Nanobody edits against a RelE/StbE toxin

The starting design is a 116-residue nanobody (VHH) that sits against a RelE/StbE replicon stabilization toxin from Alphaproteobacteria, using CDR2, CDR3 and part of its framework. All structures and outcomes here are computed predictions, and none is a laboratory measurement. Numbering is sequential along each chain, with no antibody scheme applied.

Target sequence: MKVIFSNVARRGLKRMPVTDRVAIVSKLERFAADGTGDVIKLVGEPRFRLRHGVWRAVFELVDDVYVVRIAHRKDIYR

Starting design: EVQLVESGGGLVQAGGSLRLFCAASGFTVSNYGIAWLRQAPGKRREWVALIRLDGGTYYADSVKDRFTISRDNAKNTVSLQMNSLKPEDTAIYFCARMEPNRPPLWGQGTQVTVSS

Folding the sequences together gives this model.
Amino acid sequence: MKVIFSNVARRGLKRMPVTDRVAIVSKLERFAADGTGDVIKLVGEPRFRLRHGVWRAVFELVDDVYVVRIAHRKDIYR
Amino acid sequence: EVQLVESGGGLVQAGGSLRLFCAASGFTVSNYGIAWLRQAPGKRREWVALIRLDGGTYYADSVKDRFTISRDNAKNTVSLQMNSLKPEDTAIYFCARMEPNRPPLWGQGTQVTVSS
């Protein structure tokens, strides 16, 4: 599976420190490879949330890992 | 030859149960994340269940607490136990091996039909 970023998710990556950006992308790629990581299924929607420190990535799992948004935990639900 | 083959589909009455199997050839199933997906007529394919490499599991909300994904390493299979089946569970069910940086390896699918 590939990791694909929406425009919103790409803007979220740019706001992150470089070390966190590299790490969260790597964690998303590992999930796409074998399903592992600090990931939960979100209740009431067909989406997952991956955690890296204070950062959160929300994604859908269809044929690929489609990342909808990435933000600091304080901002992820706005 | 590397492949996945689904089996165990069929016709069942609402409230009934079925167990699907996904048999792997040419690779060891425990080395990969394995998912079940389904496609109903006129609908997009949707994921149903996922078993991680480390054995953790995820379920779609619509099947949680009714379906159970499990792995049998001795038989090199993944299975989907489906209980309390509903007409909306009617679909072709596929198993898929997760792949780094390329599309999942798909099986051919098995039909599940749930009648009222």

The binder's CDR3 makes backbone hydrogen bonds with the target's Met1, while its Met98 rests on target Met1, Ala32, Asp34 and Gly35. CDR2 follows the target loop from Asp34 to Gly37 and places binder Leu50 on target Phe31 and binder Tyr58 on target Val39, Ile40 and Phe48. In the framework, Trp47 lies on target Lys41, Phe48 and Leu61, and Asp61 forms a salt bridge with that lysine. Every edit is to the binder, and each mutant is built on and compared with the best design so far.

The first mutant carries p.Arg102Gln in CDR3, where the arginine's backbone hydrogen-bonds to target Met1. This variant is predicted to lose much of its affinity and is set aside. It has no reliable placement on the target, so contacts cannot explain the loss.

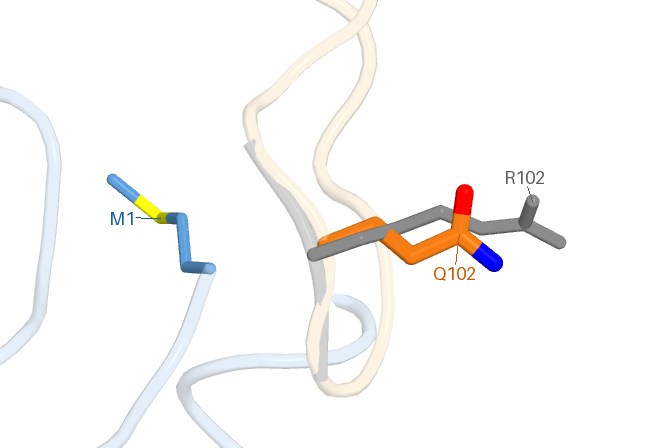
Binder p.Arg102Gln beside target Met1, with the old side chain in gray, the new one in orange and target residues in blue. Dashes in these pictures mark polar contacts in a single prediction; the text counts only contacts that most of the models share.

Next come p.Arg52Pro, p.Pro100Ala, p.Arg102Gln and p.Pro103Gly together. Arg52 hydrogen-bonds to the backbone of target Gly35 and Gly37 and leans on Gly35 and Thr36. Pro100 grazes target Met1 and Ala33, Arg102 bonds to Met1, and Pro103 has no lasting contact. The set is modelled as an affinity-enhancing change, and all four edits are kept. Pro52 touches only target Gly35, Ala100 meets target Ala33, Gln102 retains the backbone bond, and binder Leu37 gains target Val62. Removing two prolines may let CDR3 settle differently, though no single edit can be credited. The effect of Gln102 evidently depends on its company.

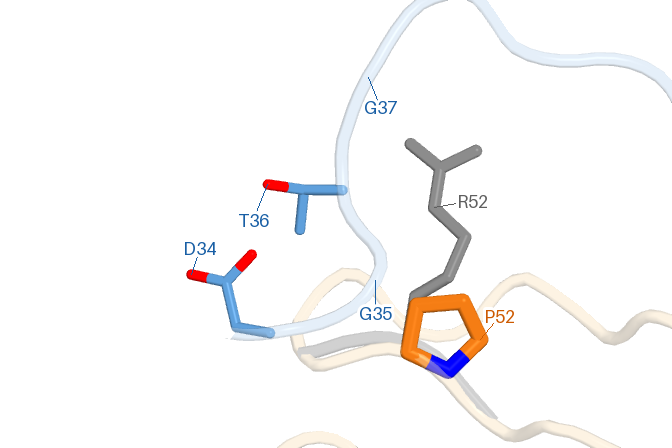
Binder p.Arg52Pro with target Asp34, Gly35, Thr36 and Gly37.

The edit p.Asn101Gln lengthens a CDR3 residue whose backbone bonds to target Met1. It is expected to impair binding and is dropped. Gln101 makes no stable contact, and neighboring Gln102 also loses its bond to Met1. Asparagine often supports tight turns, so it may be shaping this loop.

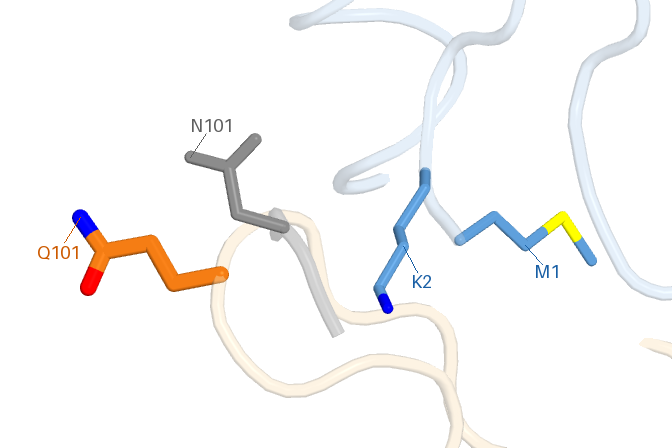
Binder p.Asn101Gln with target Met1 and Lys2.

Another mutant combines p.Leu53Pro, p.Tyr59Asp, p.Glu99Ile and p.Pro104Val. Leu53 lies on target Asp34 and shares a backbone bond with it, and Tyr59 brushes target Lys41. Glu99 bonds to target Met1, which Pro104 also touches. The predicted binding is far inferior to that of the best design so far, with no dependable docking position. Proline lacks a backbone amide hydrogen and could disturb the pairing with Asp34, but any of these discarded edits may contribute.

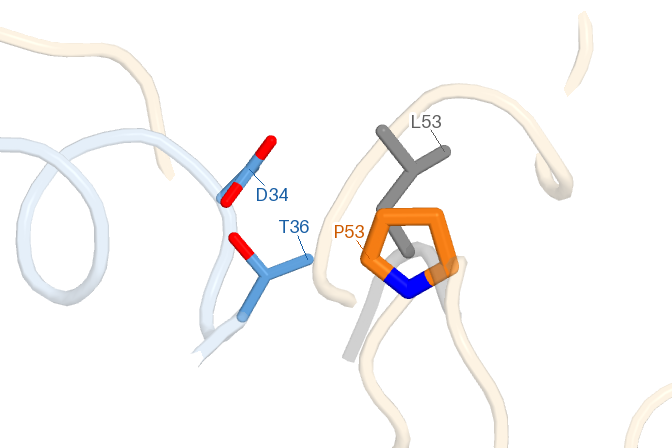
Binder p.Leu53Pro with target Asp34 and Thr36.

The edit p.Glu99Gln removes the charge from a residue that bonds through its backbone to target Met1. It boosts computed binding and is carried forward. Gln99 keeps that bond and adds a backbone bond to target Ala33, although later models do not retain it, and binder Ala100 eases away from Ala33. A neutral amide may suit a site near the target's acidic Asp34.

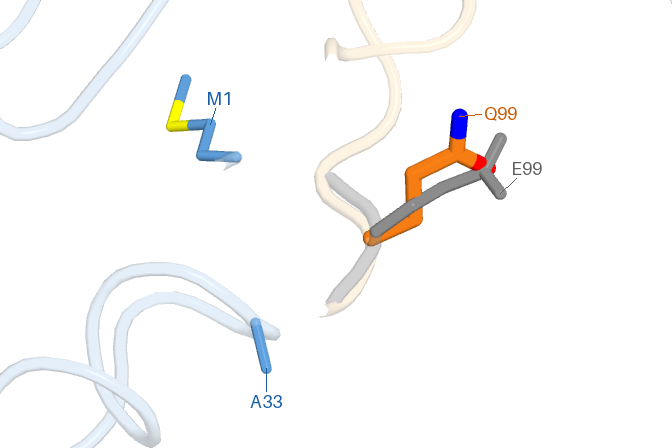
Binder p.Glu99Gln with target Met1 and Ala33.

The next set is p.Tyr58Leu, p.Ala100Pro, p.Gln102Arg and p.Pro104Gly. Tyr58 hydrogen-bonds to the backbone of target Val39 and covers Val39, Ile40 and Phe48. Ala100 skims target Met1 and Ala33, Gln102 bonds to Met1, and Pro104 rests on target Met1 and Asp63. Predicted affinity stands far below that of the best design so far, and the set is dropped. No convincing complex forms. Losing the tyrosine's ring and hydroxyl is a plausible cause, but the CDR3 edits cannot be excluded.

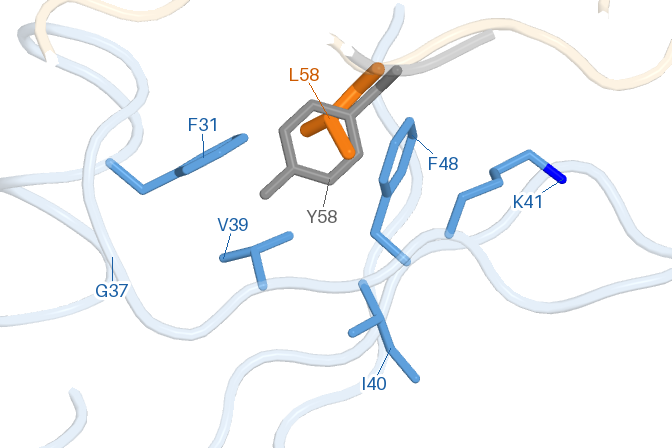
Binder p.Tyr58Leu with target residues including Val39, Ile40 and Phe48.

With p.Leu53Arg, a positive charge replaces the leucine that sits on target Asp34 and bonds to its backbone. The variant is predicted to gain affinity and becomes the best design so far. Arg53 preserves those contacts, forms a salt bridge with Asp34 and reaches target Thr36, while binder Met98 gains target Phe31. The charge pairing probably outweighs repulsion from the target's nearby Arg30.

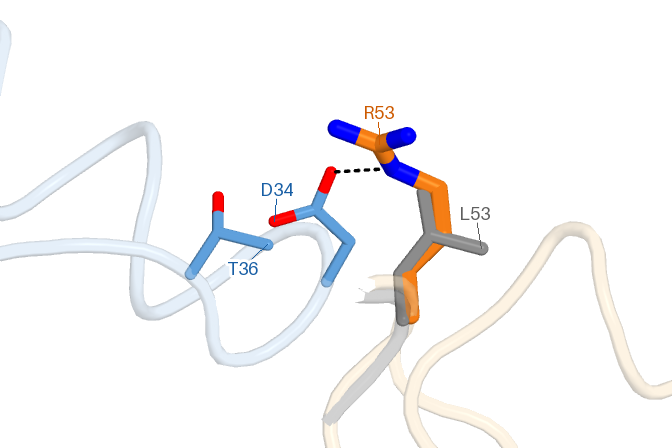
Binder p.Leu53Arg with target Asp34 and Thr36.

The following mutant joins p.Pro52Tyr, p.Tyr58Gln, p.Gln99Glu and p.Asn101Leu. Pro52 sits on target Gly35, Tyr58 spans target Val39, Ile40 and Phe48, and both CDR3 residues bond to target Met1. In the model this is a strongly affinity-reducing change, and it is not kept. The binder finds no trustworthy position. Returning to Glu99 undoes an earlier gain, but with both loops altered the cause stays open.

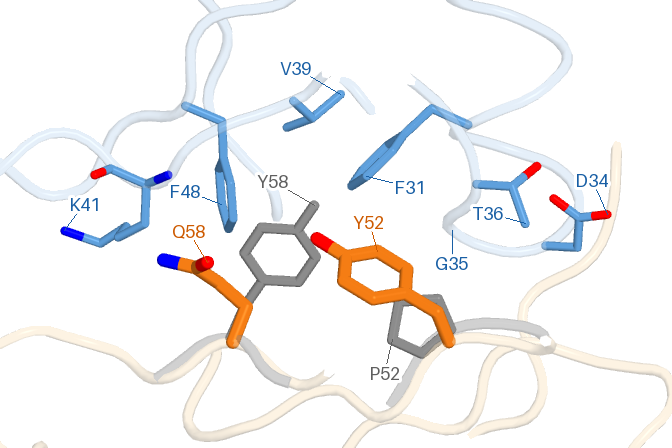
Binder p.Tyr58Gln and p.Pro52Tyr, laid onto the earlier design's pose, with target residues including Gly35, Val39 and Phe48.

The edit p.Arg53Ser shortens the side chain that pairs with target Asp34 and touches Thr36. It is predicted to weaken binding, so arginine stays. Ser53 keeps only the backbone bond to Asp34. Binder Met98 also loses target Asp34, and binder Trp106 loses its contact with target Asp63. This supports the idea that the arginine's reach and charge matter.

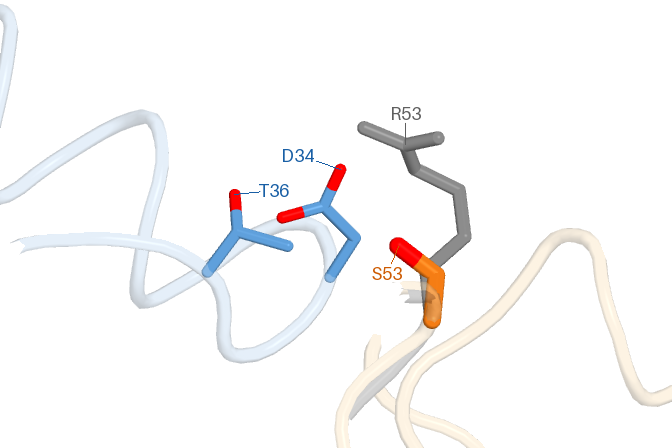
Binder p.Arg53Ser with target Asp34 and Thr36.

The edit p.Ala100Val enlarges a residue that only skims target Met1 and Ala33. Its expected binding is inferior to that of the best design so far, and it is dropped. Val100 does press on Ala33, so the contacts do not explain the decline. Branching next to the backbone may suit this turn poorly.

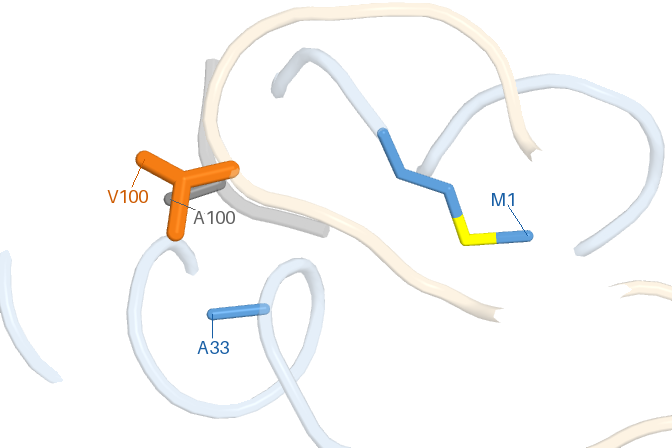
Binder p.Ala100Val with target Met1 and Ala33.

Next, p.Arg53Leu, p.Tyr58Leu, p.Gln99Glu and p.Ala100Pro are made together. They replace the partner of target Asp34, the ring over target Val39, Ile40 and Phe48, and two residues beside target Met1. The combination sharply reduces computed binding and is discarded. Leu53 has no salt bridge, and Leu58 touches target Phe31 and Val39 but gives up the hydrogen bond, Ile40 and Phe48. Glu99 still bonds to Met1 and Pro100 meets target Ala33, while binder Leu37, Met98 and Trp106 each lose contact with part of the target. Undoing two earlier gains probably adds to any cost at position 58.

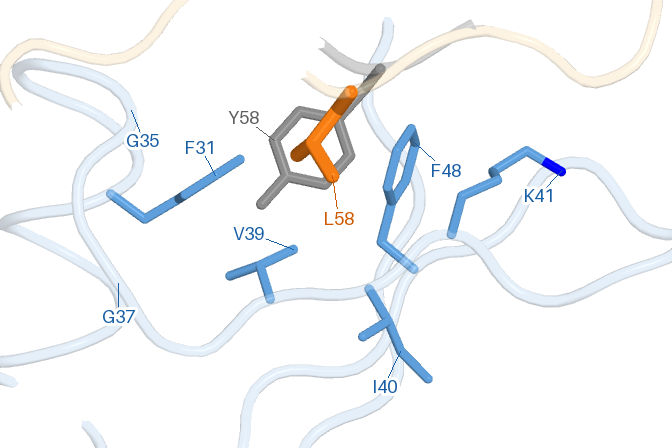
Binder p.Tyr58Leu with target residues including Phe31, Val39, Ile40 and Phe48.

The edit p.Ala100Leu puts a longer side chain where alanine lightly touches target Met1 and Ala33. Predicted affinity is about level with that of the best design so far, which keeps its alanine. Leu100 reaches target Glu29 and Ala33, but binder Trp47 loses target Leu61 and binder Trp106 loses target Asp63. These changes may cancel, and size alone seems not to explain the valine result.

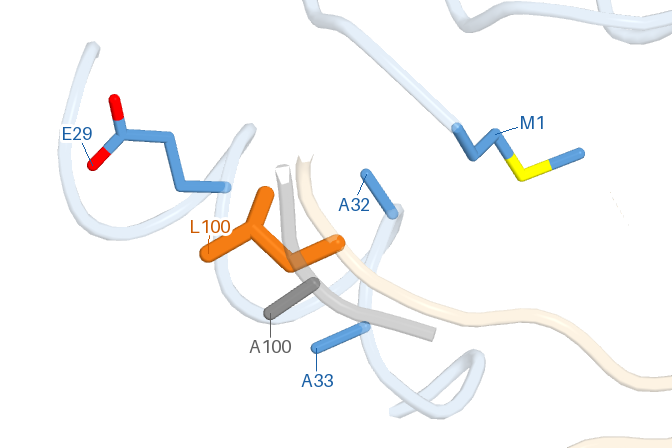
Binder p.Ala100Leu with target Met1, Glu29, Ala32 and Ala33.

A further mutant carries p.Tyr58Val, p.Tyr59Pro, p.Met98Leu and p.Gly103Thr. Tyr58 covers target Val39, Ile40 and Phe48, and Tyr59 brushes target Lys41. Met98 nestles among target Met1, Phe31, Ala32, Asp34 and Gly35, and Gly103 grazes Met1. The variant is predicted to lose a great deal of affinity and is set aside. Val58 and Pro59 hardly reach the target, Leu98 holds only Met1 and Asp34, and binder Asp61 loses its salt bridge to target Lys41. New contacts, including Thr103 on target Asp63, apparently cannot offset the thinner packing.

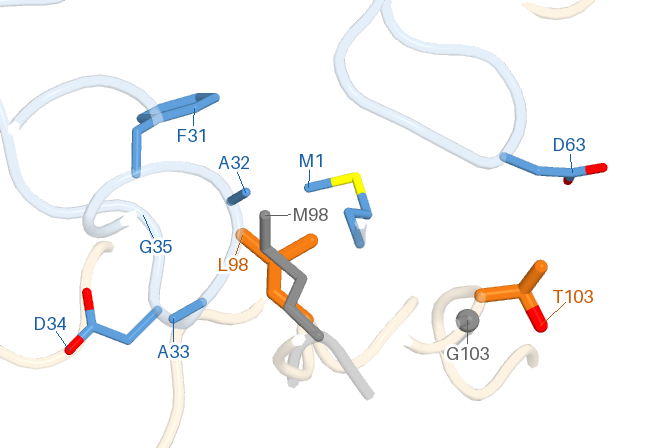
Binder p.Met98Leu and p.Gly103Thr with target residues including Met1, Phe31, Asp34 and Asp63.

In CDR1, p.Tyr32Phe removes the hydroxyl from a residue in faint contact with target Asp34. It is modelled as a roughly affinity-neutral change and is not adopted. Phe32 has no persistent contact, which suggests that the hydroxyl contributes little.

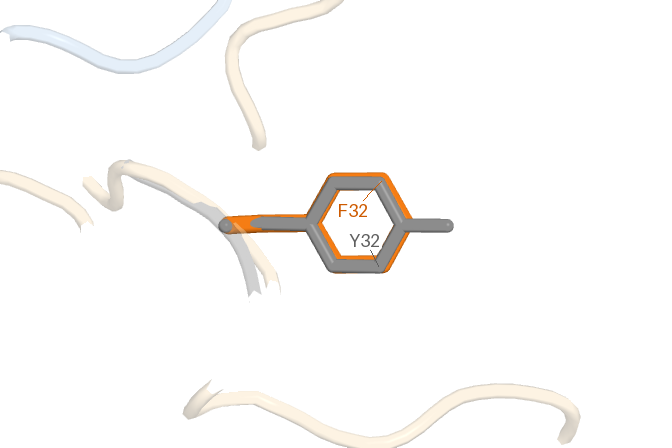
Binder p.Tyr32Phe, with no target residue near enough to be drawn.

The set p.Gln99Ser, p.Ala100Arg, p.Asn101Gly and p.Gln102Gly rewrites the tip of CDR3. Ala100 skims target Met1 and Ala33, and the other three bond to the Met1 backbone. It is expected to impair binding and is dropped. Ser99 and Gly102 keep their bonds and Arg100 meets Ala33, but Gly101 only brushes target Met1 and Lys2. The lost bond and a floppier loop may both count.

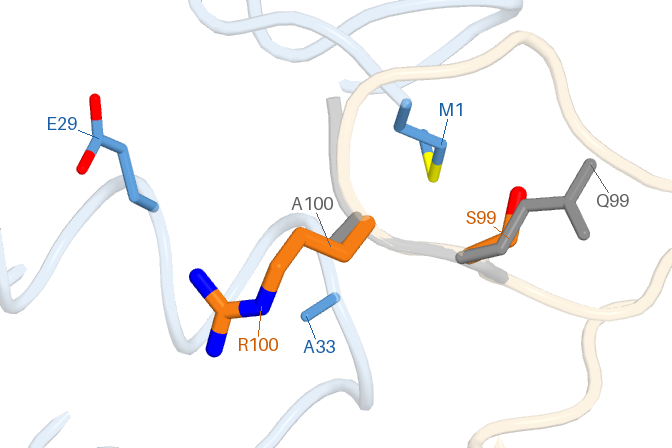
Binder p.Gln99Ser and p.Ala100Arg with target Met1, Glu29 and Ala33.

The edit p.Met98Gly removes the side chain lodged among target Met1, Phe31, Ala32, Asp34 and Gly35. The binder's predicted affinity is far inferior to that of the best design so far, so methionine stays. Gly98 makes only glancing contacts, binder Asn101 loses its bond to Met1, and binder Arg53 leaves target Thr36. A new salt bridge from binder Arg45 to target Asp63 does not compensate. Methionine probably both fills this hollow and steadies the loops around it.

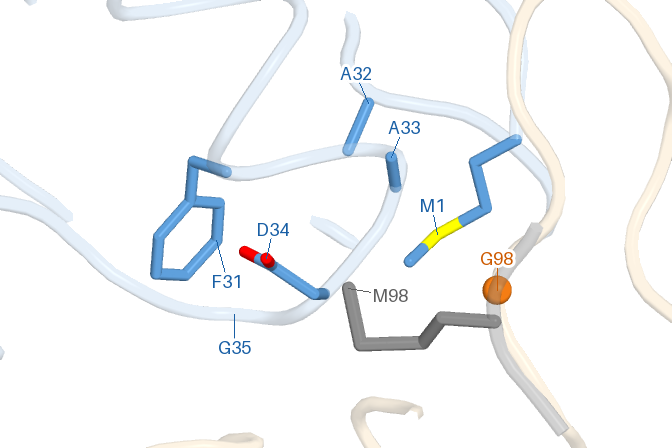
Binder p.Met98Gly with target Met1 and the stretch from Phe31 to Gly35.

The edit p.Pro52Leu replaces the proline resting on target Gly35. It greatly reduces modelled binding and is not kept. Leu52 keeps Gly35 and reaches target Phe31, while binder Leu50 shifts from Phe31 to target Phe48. Binder Gly33 gains a backbone bond to target Asp34 as binder Arg53 loses its own, and binder Trp47 leaves target Leu61. Leucine seems to wedge in and disturb its neighbors' fit.

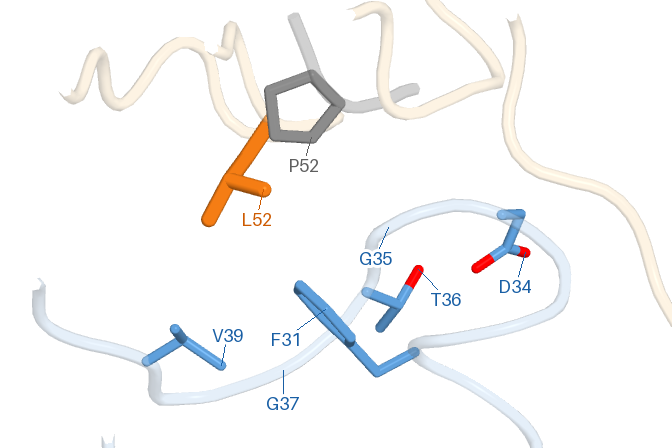
Binder p.Pro52Leu with target residues including Phe31, Asp34 and Gly35.

The best design overall carries p.Arg52Pro, p.Leu53Arg, p.Glu99Gln, p.Pro100Ala, p.Arg102Gln and p.Pro103Gly. Its interface is modelled with confidence, and it is predicted to bind far better than the starting design.

Final design: EVQLVESGGGLVQAGGSLRLFCAASGFTVSNYGIAWLRQAPGKRREWVALIPRDGGTYYADSVKDRFTISRDNAKNTVSLQMNSLKPEDTAIYFCARMQANQGPLWGQGTQVTVSS

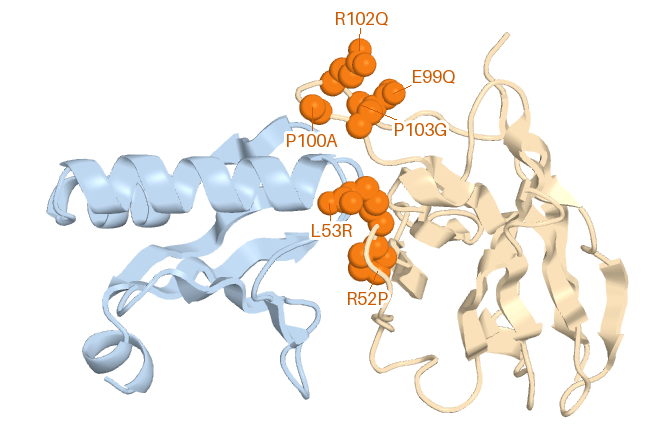
The final complex, with the target in pale blue, the binder in pale orange and side chains that differ from the start as orange spheres.

For this target, the predictions favor a CDR3 whose backbone pairs with target Met1, with neutral glutamine at binder position 99 and asparagine at 101. They favor methionine at 98 to fill the hollow beside target Phe31, and arginine at 53 to pair with target Asp34. Proline at 52 fares much better than leucine, and position 100 accepts alanine or leucine better than valine. Gln102 succeeds only alongside other edits.

Binder Tyr58 appears well suited to target Val39, Ile40 and Phe48, although it is never replaced alone. Binder Trp47, Leu50 and Asp61 supply further hydrophobic packing and the salt bridge to target Lys41, but go untested. The predictions argue against stripping the side chain at 98, shortening the one at 53, or adding contacts at the expense of the backbone bonds to target Met1 and Asp34.